# How a minibinder meets RecX

The starting design is a 71-residue minibinder that lays its first and fourth helices against the bacterial regulatory protein RecX.

Starting binder: MSEDEEILERYRRKVIRELRKSGGPSGSITPDDLNDPDAVDELFDSLPDQGKRALRILLVALRGLNEDDYD

RecX target: MDNDSVKKELRAVRISAMNILAGREHSIIELRKKLKKKFSKNDDIVHLDELIEIVLQQLLDDNLLNEARFTECFIRSRINKGSGPVRIRHELMERGISSELTNDYLDDSYDFWQQHIEAVRNKRFGIQLPEDYKEQTKQSRFLYQRGFSGEFIRRLFNEV

Predicted starting complex, target first:
Amino acid sequence: MDNDSVKKELRAVRISAMNILAGREHSIIELRKKLKKKFSKNDDIVHLDELIEIVLQQLLDDNLLNEARFTECFIRSRINKGSGPVRIRHELMERGISSELTNDYLDDSYDFWQQHIEAVRNKRFGIQLPEDYKEQTKQSRFLYQRGFSGEFIRRLFNEV
Amino acid sequence: MSEDEEILERYRRKVIRELRKSGGPSGSITPDDLNDPDAVDELFDSLPDQGKRALRILLVALRGLNEDDYD
């Protein structure tokens, strides 16, 4: 494999990565997976894993890849989609984001999350609270799946 | 035309489109604007997230062309 071939391959991976990042922020793990998937079918690329790691480091150095920026954008997007904090933490962990970085951006205010769970429930079920325990259990299951803890759910339904 | 120059033109056009969508300053973005830190800061402040990402790519492409001048 000659230097011109390696330079062309590195440039192709880098251009593809920039196009991916133009669409949205990514974590390092997300971008690595997308690049490996895109280029793994090309039998002509020797040492693809090494090329990808070089490109990832270039993008970090250039600030085109930034996990703090990804984390902020991810949290904002998931809150807007009705996710609770337990699910958001889990999804960020799956994407390689440390608890420390998550804590820099995830609001820890009790009042914020209590207002958010109320908004999420009202949007799905309407303003009226459930009249029987079967409907309350249904709504609780939905809110657990959205990533709200039992504490927030119990308070929502006036359980002390 | 080098690939860096093609990337520069592509993302310059994208930044301009995003500025127009957000009601920010319209018109062309010159290389002098991109070398002025105050102008760059104003551009970032005027852009939505999609435009900010395009502007970062644009600045990296411009830096690549300027580094060729030192060789």

On binder helix 1, E3 and D4 form salt bridges with target R11, while Y11 hydrogen-bonds to target N19 and rests against target A22. On helix 4, I57 and V60 cover a largely nonpolar patch that includes target M18, A22 and L64. Around them, binder D49, R56 and R63 pair with target R76, E25 and D62 respectively, and binder R53 reaches the target's backbone.

All structures and binding outcomes here are computed predictions, not measurements. Each trial makes one or two replacements in the running best, which at first is the starting design.

## The edges of the interface

Binder G64, on helix 4, has no lasting contact with RecX. What does G64L do to predicted affinity? It leaves it about the same, and the replacement is not kept. The leucine only grazes target R14, probably burying too little surface to matter.

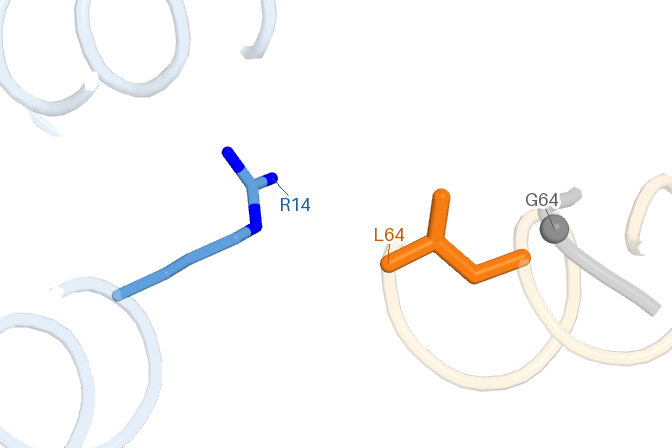
G64L beside target R14, with the old residue in gray, the new one in orange and the target in blue. These views use one predicted model apiece and draw its polar contacts as dashes; the text goes by what most predictions agree on, which may be fewer bonds.

On helix 1, E3 pairs with target R11 and R10 brushes target N19. Do E3Y and R10G together damage predicted binding? They do, and both are dropped. The tyrosine lies against target I15 without the salt bridge, and the glycine makes no lasting contact. The lost charge pair or glycine's tendency to loosen a helix could be responsible.

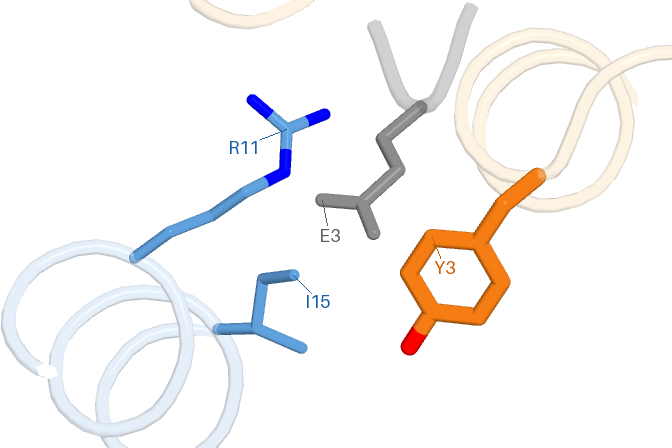
E3Y with target R11 and I15.

Binder R20 sits farther along helix 1, out of contact with RecX. Which way does predicted binding move with R20A? It hardly moves, so the starting design remains the running best. Alanine makes no contact either, suggesting that this position lies outside the interface.

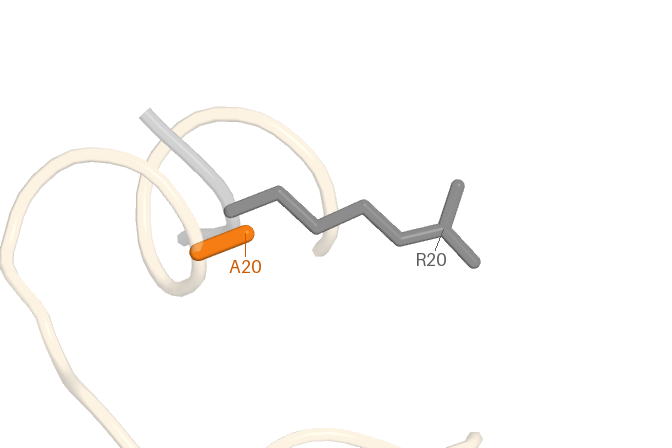
R20A, with no target residue near enough to be drawn.

## Polar contacts along both helices

On helix 4, R53 hydrogen-bonds to the backbone of target L21, A22 and G23 and lies along target R24 and E25. Binder R56 pairs with target E25 while resting against the like-charged target R69. What do R53D and R56H do to predicted affinity? They lower it sharply and are discarded. The binder can no longer be placed reliably, so its new contacts are unknown. Aspartate cannot donate arginine's hydrogen bonds and histidine is mostly uncharged, so either could contribute.

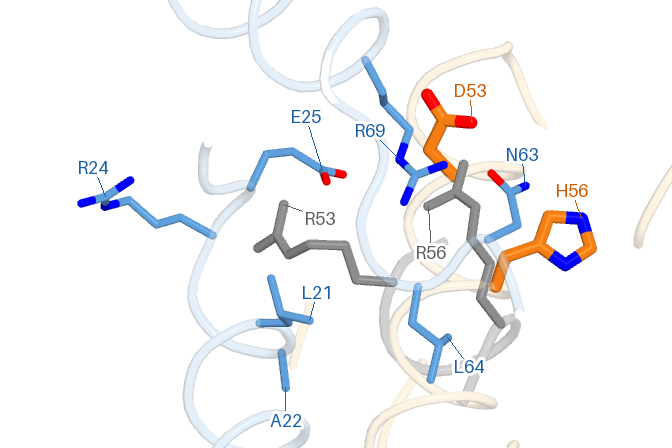
R53D and R56H laid onto the earlier design's pose, near target L21, A22, R24, E25 and R69.

Back on helix 1, R10 skims target N19 and R17 has no lasting partner on RecX. Do R10K and R17E harm predicted binding? They don't; it holds steady, and neither is kept. The lysine hydrogen-bonds to target N19 and binder E3 settles against target I15, but these added contacts bring no clear benefit.

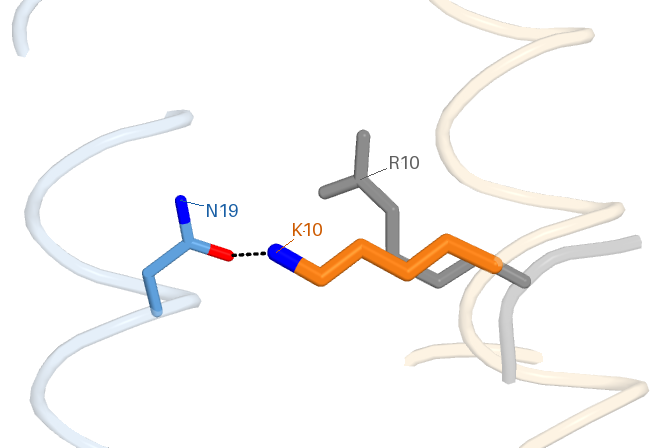
R10K beside target N19.

Binder D49, on helix 4, forms a salt bridge with target R76, and R53 holds the target backbone from L21 to G23. In which direction do D49V and R53Q take predicted binding? Downward, and the pair is set aside. Valine meets target C73, while glutamine hydrogen-bonds to target R69 and the backbone of target L64. Binder Y11 also loses its contact with target A22. The new interactions apparently cannot make up for those of the two charged residues.

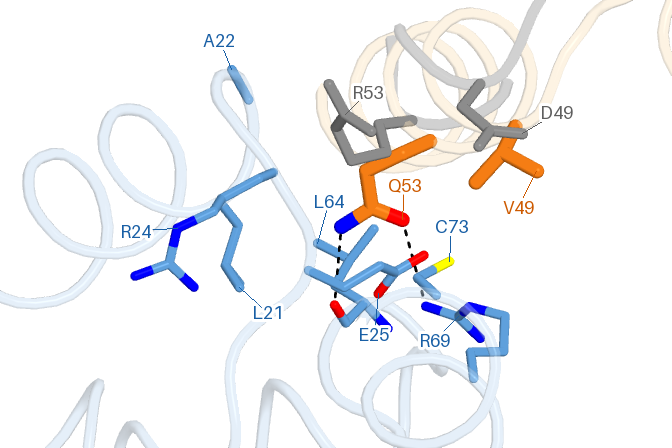
R53Q and D49V among target L21, A22, E25, L64, R69 and C73.

Binder D49 pairs with target R76, and V60, three turns along, sits against target D62 and L64. What do D49E and V60I do to predicted affinity? They reduce it greatly, and neither is carried forward. No dependable arrangement of the complex emerges, so contacts cannot explain the loss. Each replacement adds just one carbon, hinting that at least one of these sites is sensitive to size.

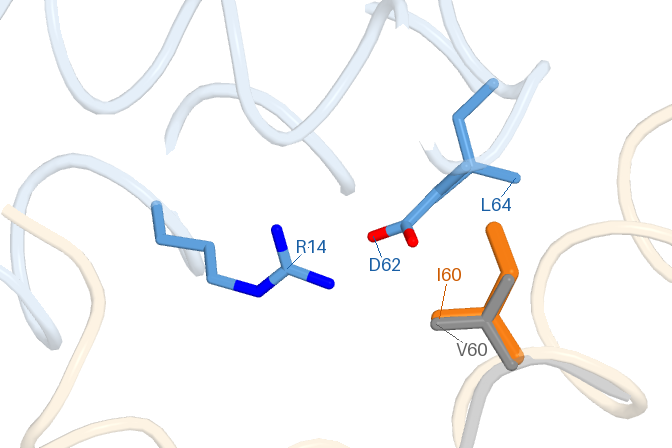
V60I laid onto the earlier design's pose, with target R14, D62 and L64.

## Around target M18 and A22

On helix 1, I7 lightly touches target I15 and M18, while I57 on helix 4 covers target M18, A22 and L64. Do I7L and I57V damage predicted binding? They don't; it improves, and this variant becomes the running best. Both new side chains rest against target M18. Binder V60 now reaches that methionine too, and binder E3 gains contact with target I15. The helices may fit more closely around this nonpolar patch, though neither replacement can be credited alone.

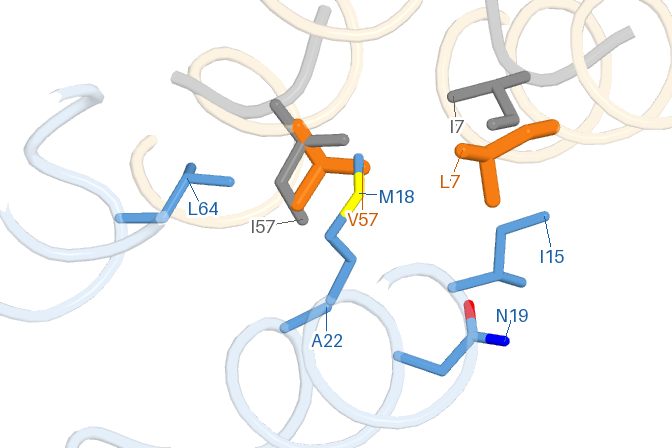
I57V and I7L with target I15, M18, N19, A22 and L64.

In this running best, R53 hydrogen-bonds to the backbone of target A22 and G23, and R56 lies against target R69. Which way does predicted binding go with R53W and R56D? Steeply downward, so both arginines stay. The variant's position on RecX is too uncertain to read contacts from. Aspartate might seem a good neighbor for target R69, but any such benefit is probably outweighed by losing the arginines.

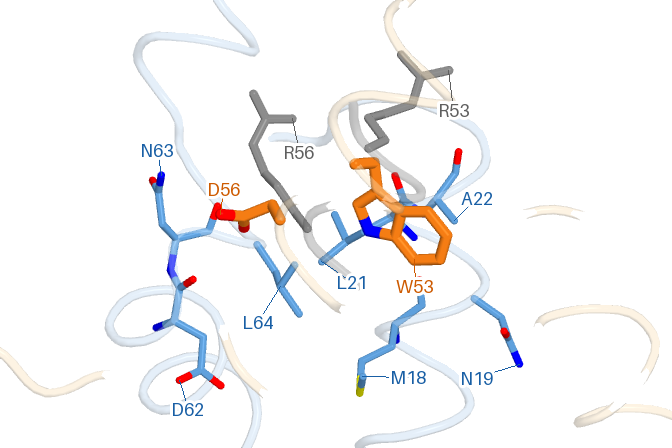
R53W and R56D laid onto the earlier design's pose, near target M18, L21, A22, D62 and L64.

Binder G64 still has no lasting contact with the target. What does G64L do to predicted affinity now that L7 and V57 are present? It raises it, and the leucine joins the running best. Its side chain lies against target R14, plausibly using the nonpolar stem of that arginine. The same replacement only grazed it in the starting design, so the intervening replacements may have shifted how helix 4 sits.

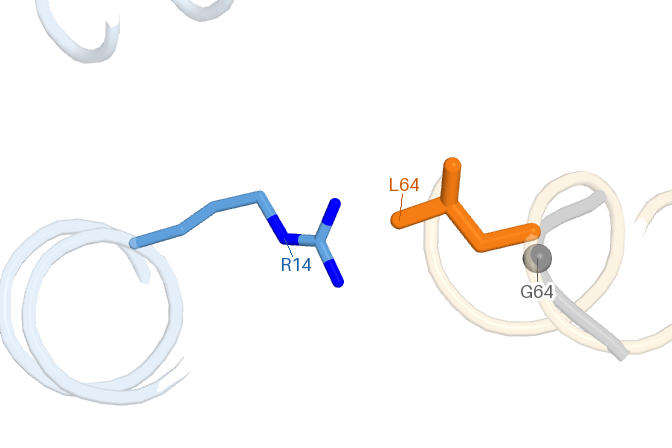
G64L next to target R14.

Binder R53 continues to bond to the backbone of target A22 and G23 and to lie along target R24 and E25. Does R53W alone hurt predicted binding? It does, severely, and arginine is retained. Again the binder has no reliable placement, but this time the loss traces to one position. A rigid indole probably cannot reproduce the reach, charge and hydrogen bonding of arginine.

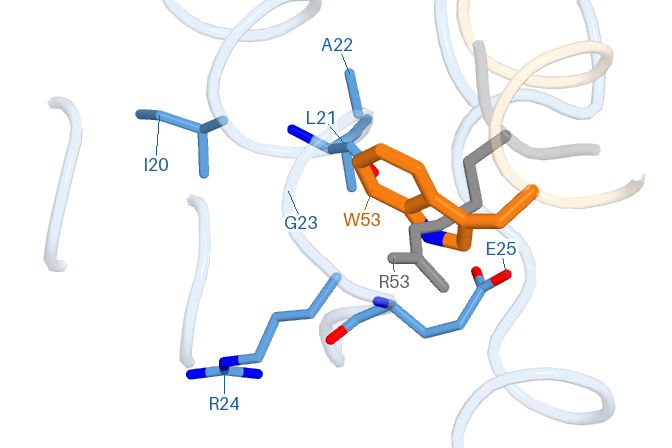
R53W laid onto the earlier design's pose, beside the target stretch from I20 to E25.

## The face of helix 1

Binder E3 now only skims target R11 and I15. In which direction does E3D move predicted binding? Neither way to any clear degree, so glutamate stays. The shorter aspartate just brushes target I15, consistent with a position that contributes little here.

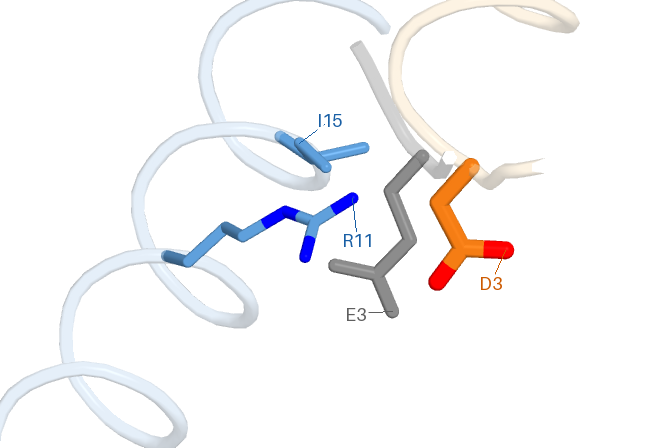
E3D with target R11 and I15.

Binder L7 nestles against target I15 and M18, while Y11 hydrogen-bonds to target N19 and covers target A22. What do L7Y and Y11Q do to predicted affinity? They lower it greatly and are rejected. The new tyrosine touches target I15 and bonds to target N19 but leaves target M18. The glutamine hardly reaches target N19, and binder R10 loses its own hydrogen bond to that residue. Giving up nonpolar contact at target M18 and A22 is a likely cause.

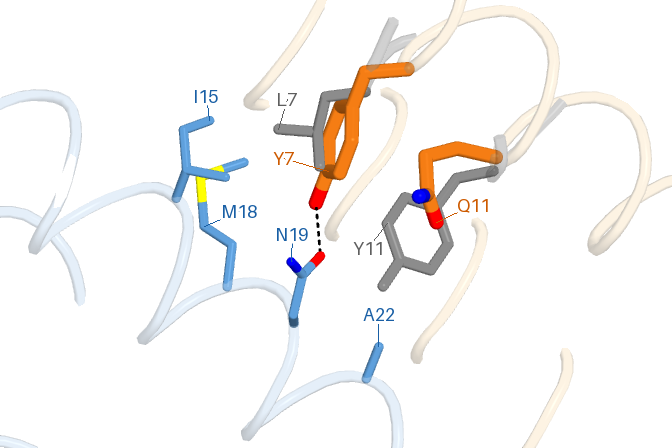
L7Y and Y11Q facing target I15, M18, N19 and A22.

Binder E3 lightly touches target R11 and I15, while over on helix 4, R63 forms a salt bridge with target D62. Do E3S and R63P damage predicted binding? They do, badly, and the running best stands. Neither new residue keeps a lasting contact. Proline is the likelier cause, since it removes a charge pair and tends to disrupt a helix, but it is not tested alone.

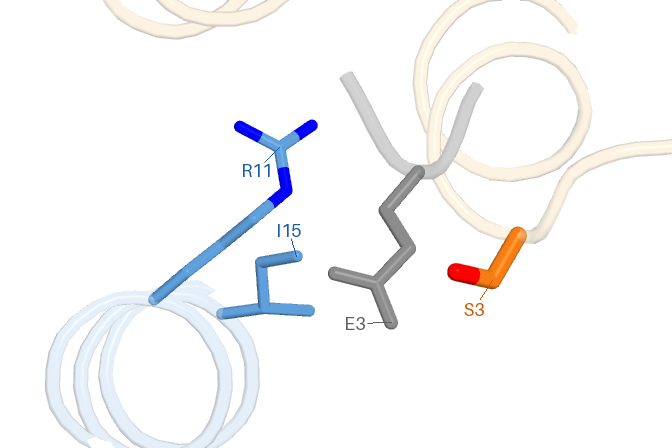
E3S near target R11 and I15.

Binder D4 pairs with target R11, and R10 hydrogen-bonds to target N19. Which way do D4Y and R10K send predicted binding? Upward, and both enter the running best. The tyrosine spreads across target R11 and I15 and hydrogen-bonds to target R14. Lysine preserves the bond to target N19, while binder E3 regains its salt bridge with target R11. The ring's broader contact plausibly explains the gain, although the lysine may share in it.

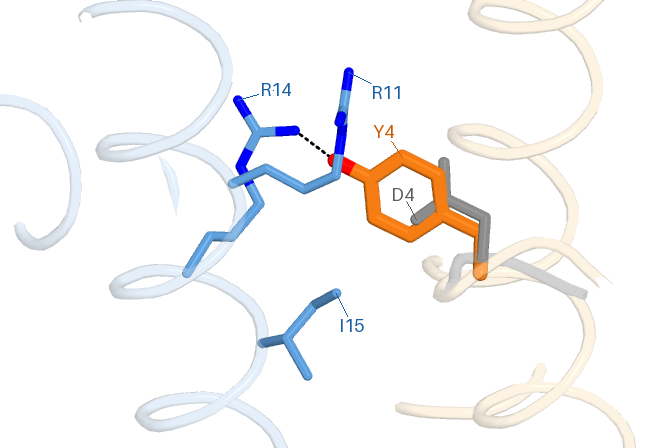
D4Y with target R11, R14 and I15.

## Helix 4 and the patch around target R11

Binder V57 sits against target M18 and A22. What does V57L do to predicted affinity? It lowers it, so valine stays. Leucine keeps both contacts and adds target L64, and binder Y11 and K14 gain hydrogen bonds to the target backbone. However, binder L7 loses target M18, Y11 loses target A22, E3 loses its salt bridge, and D49 comes near the like-charged target E72. The larger side chain seems to push the surrounding interface into a poorer fit.

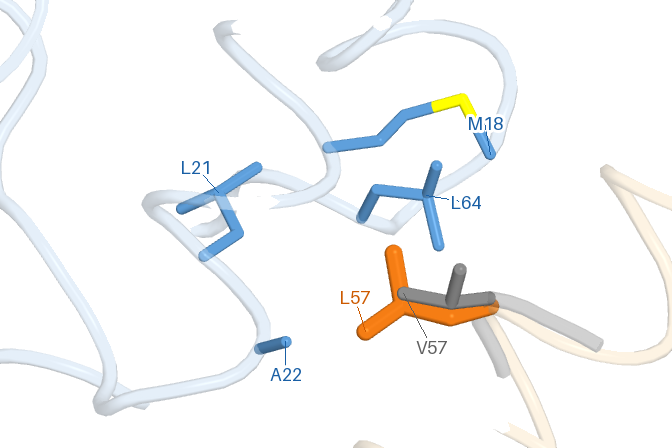
V57L among target M18, L21, A22 and L64.

Binder Y4 engages target R11, R14 and I15, and binder L64 now lies against target R14 and M18. Do Y4S and L64F weaken predicted binding? They do, and neither is kept. Serine scarcely reaches target R11, phenylalanine touches only target R14, and binder E3 loses its salt bridge. Reduced coverage of this target helix is the probable reason, with each replacement's share unresolved.

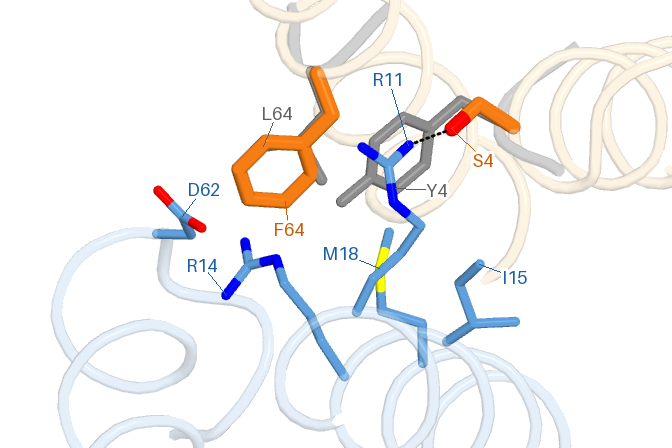
L64F and Y4S with target R11, R14, I15, M18 and D62.

Binder E3 on helix 1 and D68 on helix 4 both pair with target R11, and E3 also touches target I15. In which direction do E3S and D68W shift predicted binding? There is no clear shift, and the running best is unchanged. Serine stays against target I15 and tryptophan leans on target R11. Either these salt bridges matter little or the large ring compensates for them.

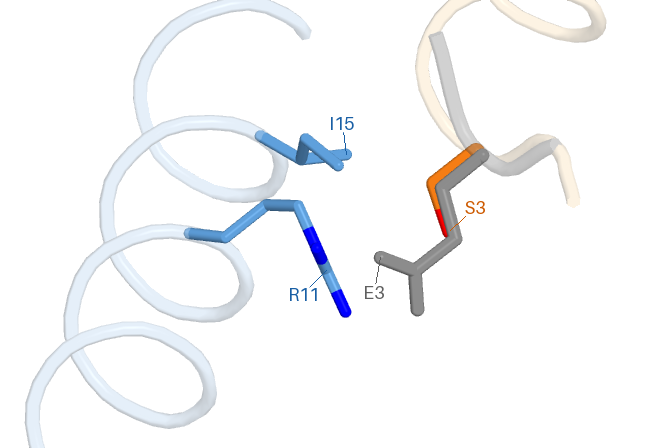
E3S alongside target R11 and I15.

Binder D49 pairs with target R76, and V57 rests on target M18 and A22. What do D49E and V57K do to predicted affinity? They cut it sharply and are discarded. The binder sits differently, with glutamate still paired to target R76 but lysine only grazing target A22. A long, charged side chain probably suits this nonpolar patch poorly. Still, both trials containing D49E fare badly, so it may contribute too.

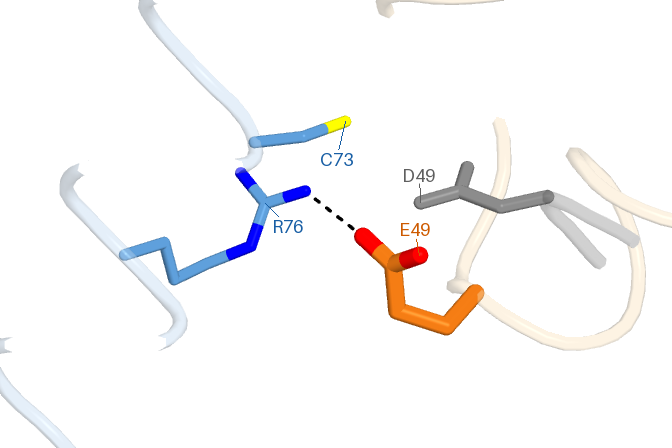
D49E with target C73 and R76.

## The whole interface

The overall best carries D4Y, I7L, R10K, I57V and G64L. It is predicted to bind far better than the starting design, and its interface is modelled with confidence.

Final binder: MSEYEELLEKYRRKVIRELRKSGGPSGSITPDDLNDPDAVDELFDSLPDQGKRALRVLLVALRLLNEDDYD

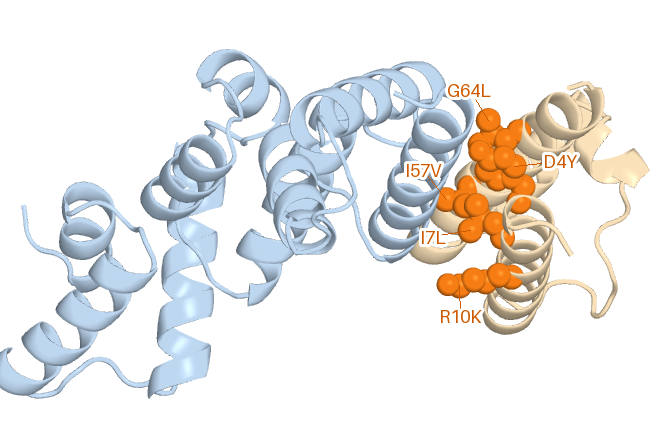
The final complex, with RecX in pale blue, the binder in pale orange and side chains that differ from the start as orange spheres.

The predictions favor a binder that covers the target helix from R11 to A22 with well-fitted, largely nonpolar side chains. That means tyrosines at binder positions 4 and 11, which combine a broad ring with a hydrogen bond, leucines at 7 and 64, and compact valines at 57 and 60. Fit depends on the neighbors, since leucine at 64 helps only after positions 7 and 57 have changed.

Around this core, they favor arginine at binder position 53 to hold the backbone of target A22 and G23. Paired replacements also support keeping binder D49, R56 and R63 opposite target R76, E25 and D62. Lysine or arginine at binder position 10 can reach target N19, while positions 3, 17, 20 and 68 appear more forgiving.

The predictions argue against replacing R53, placing leucine or a charge at 57, and giving up contact with target M18. With less certainty, they also discourage lengthening the side chains at 49 and 60 or introducing glycine or proline into the contacting helices.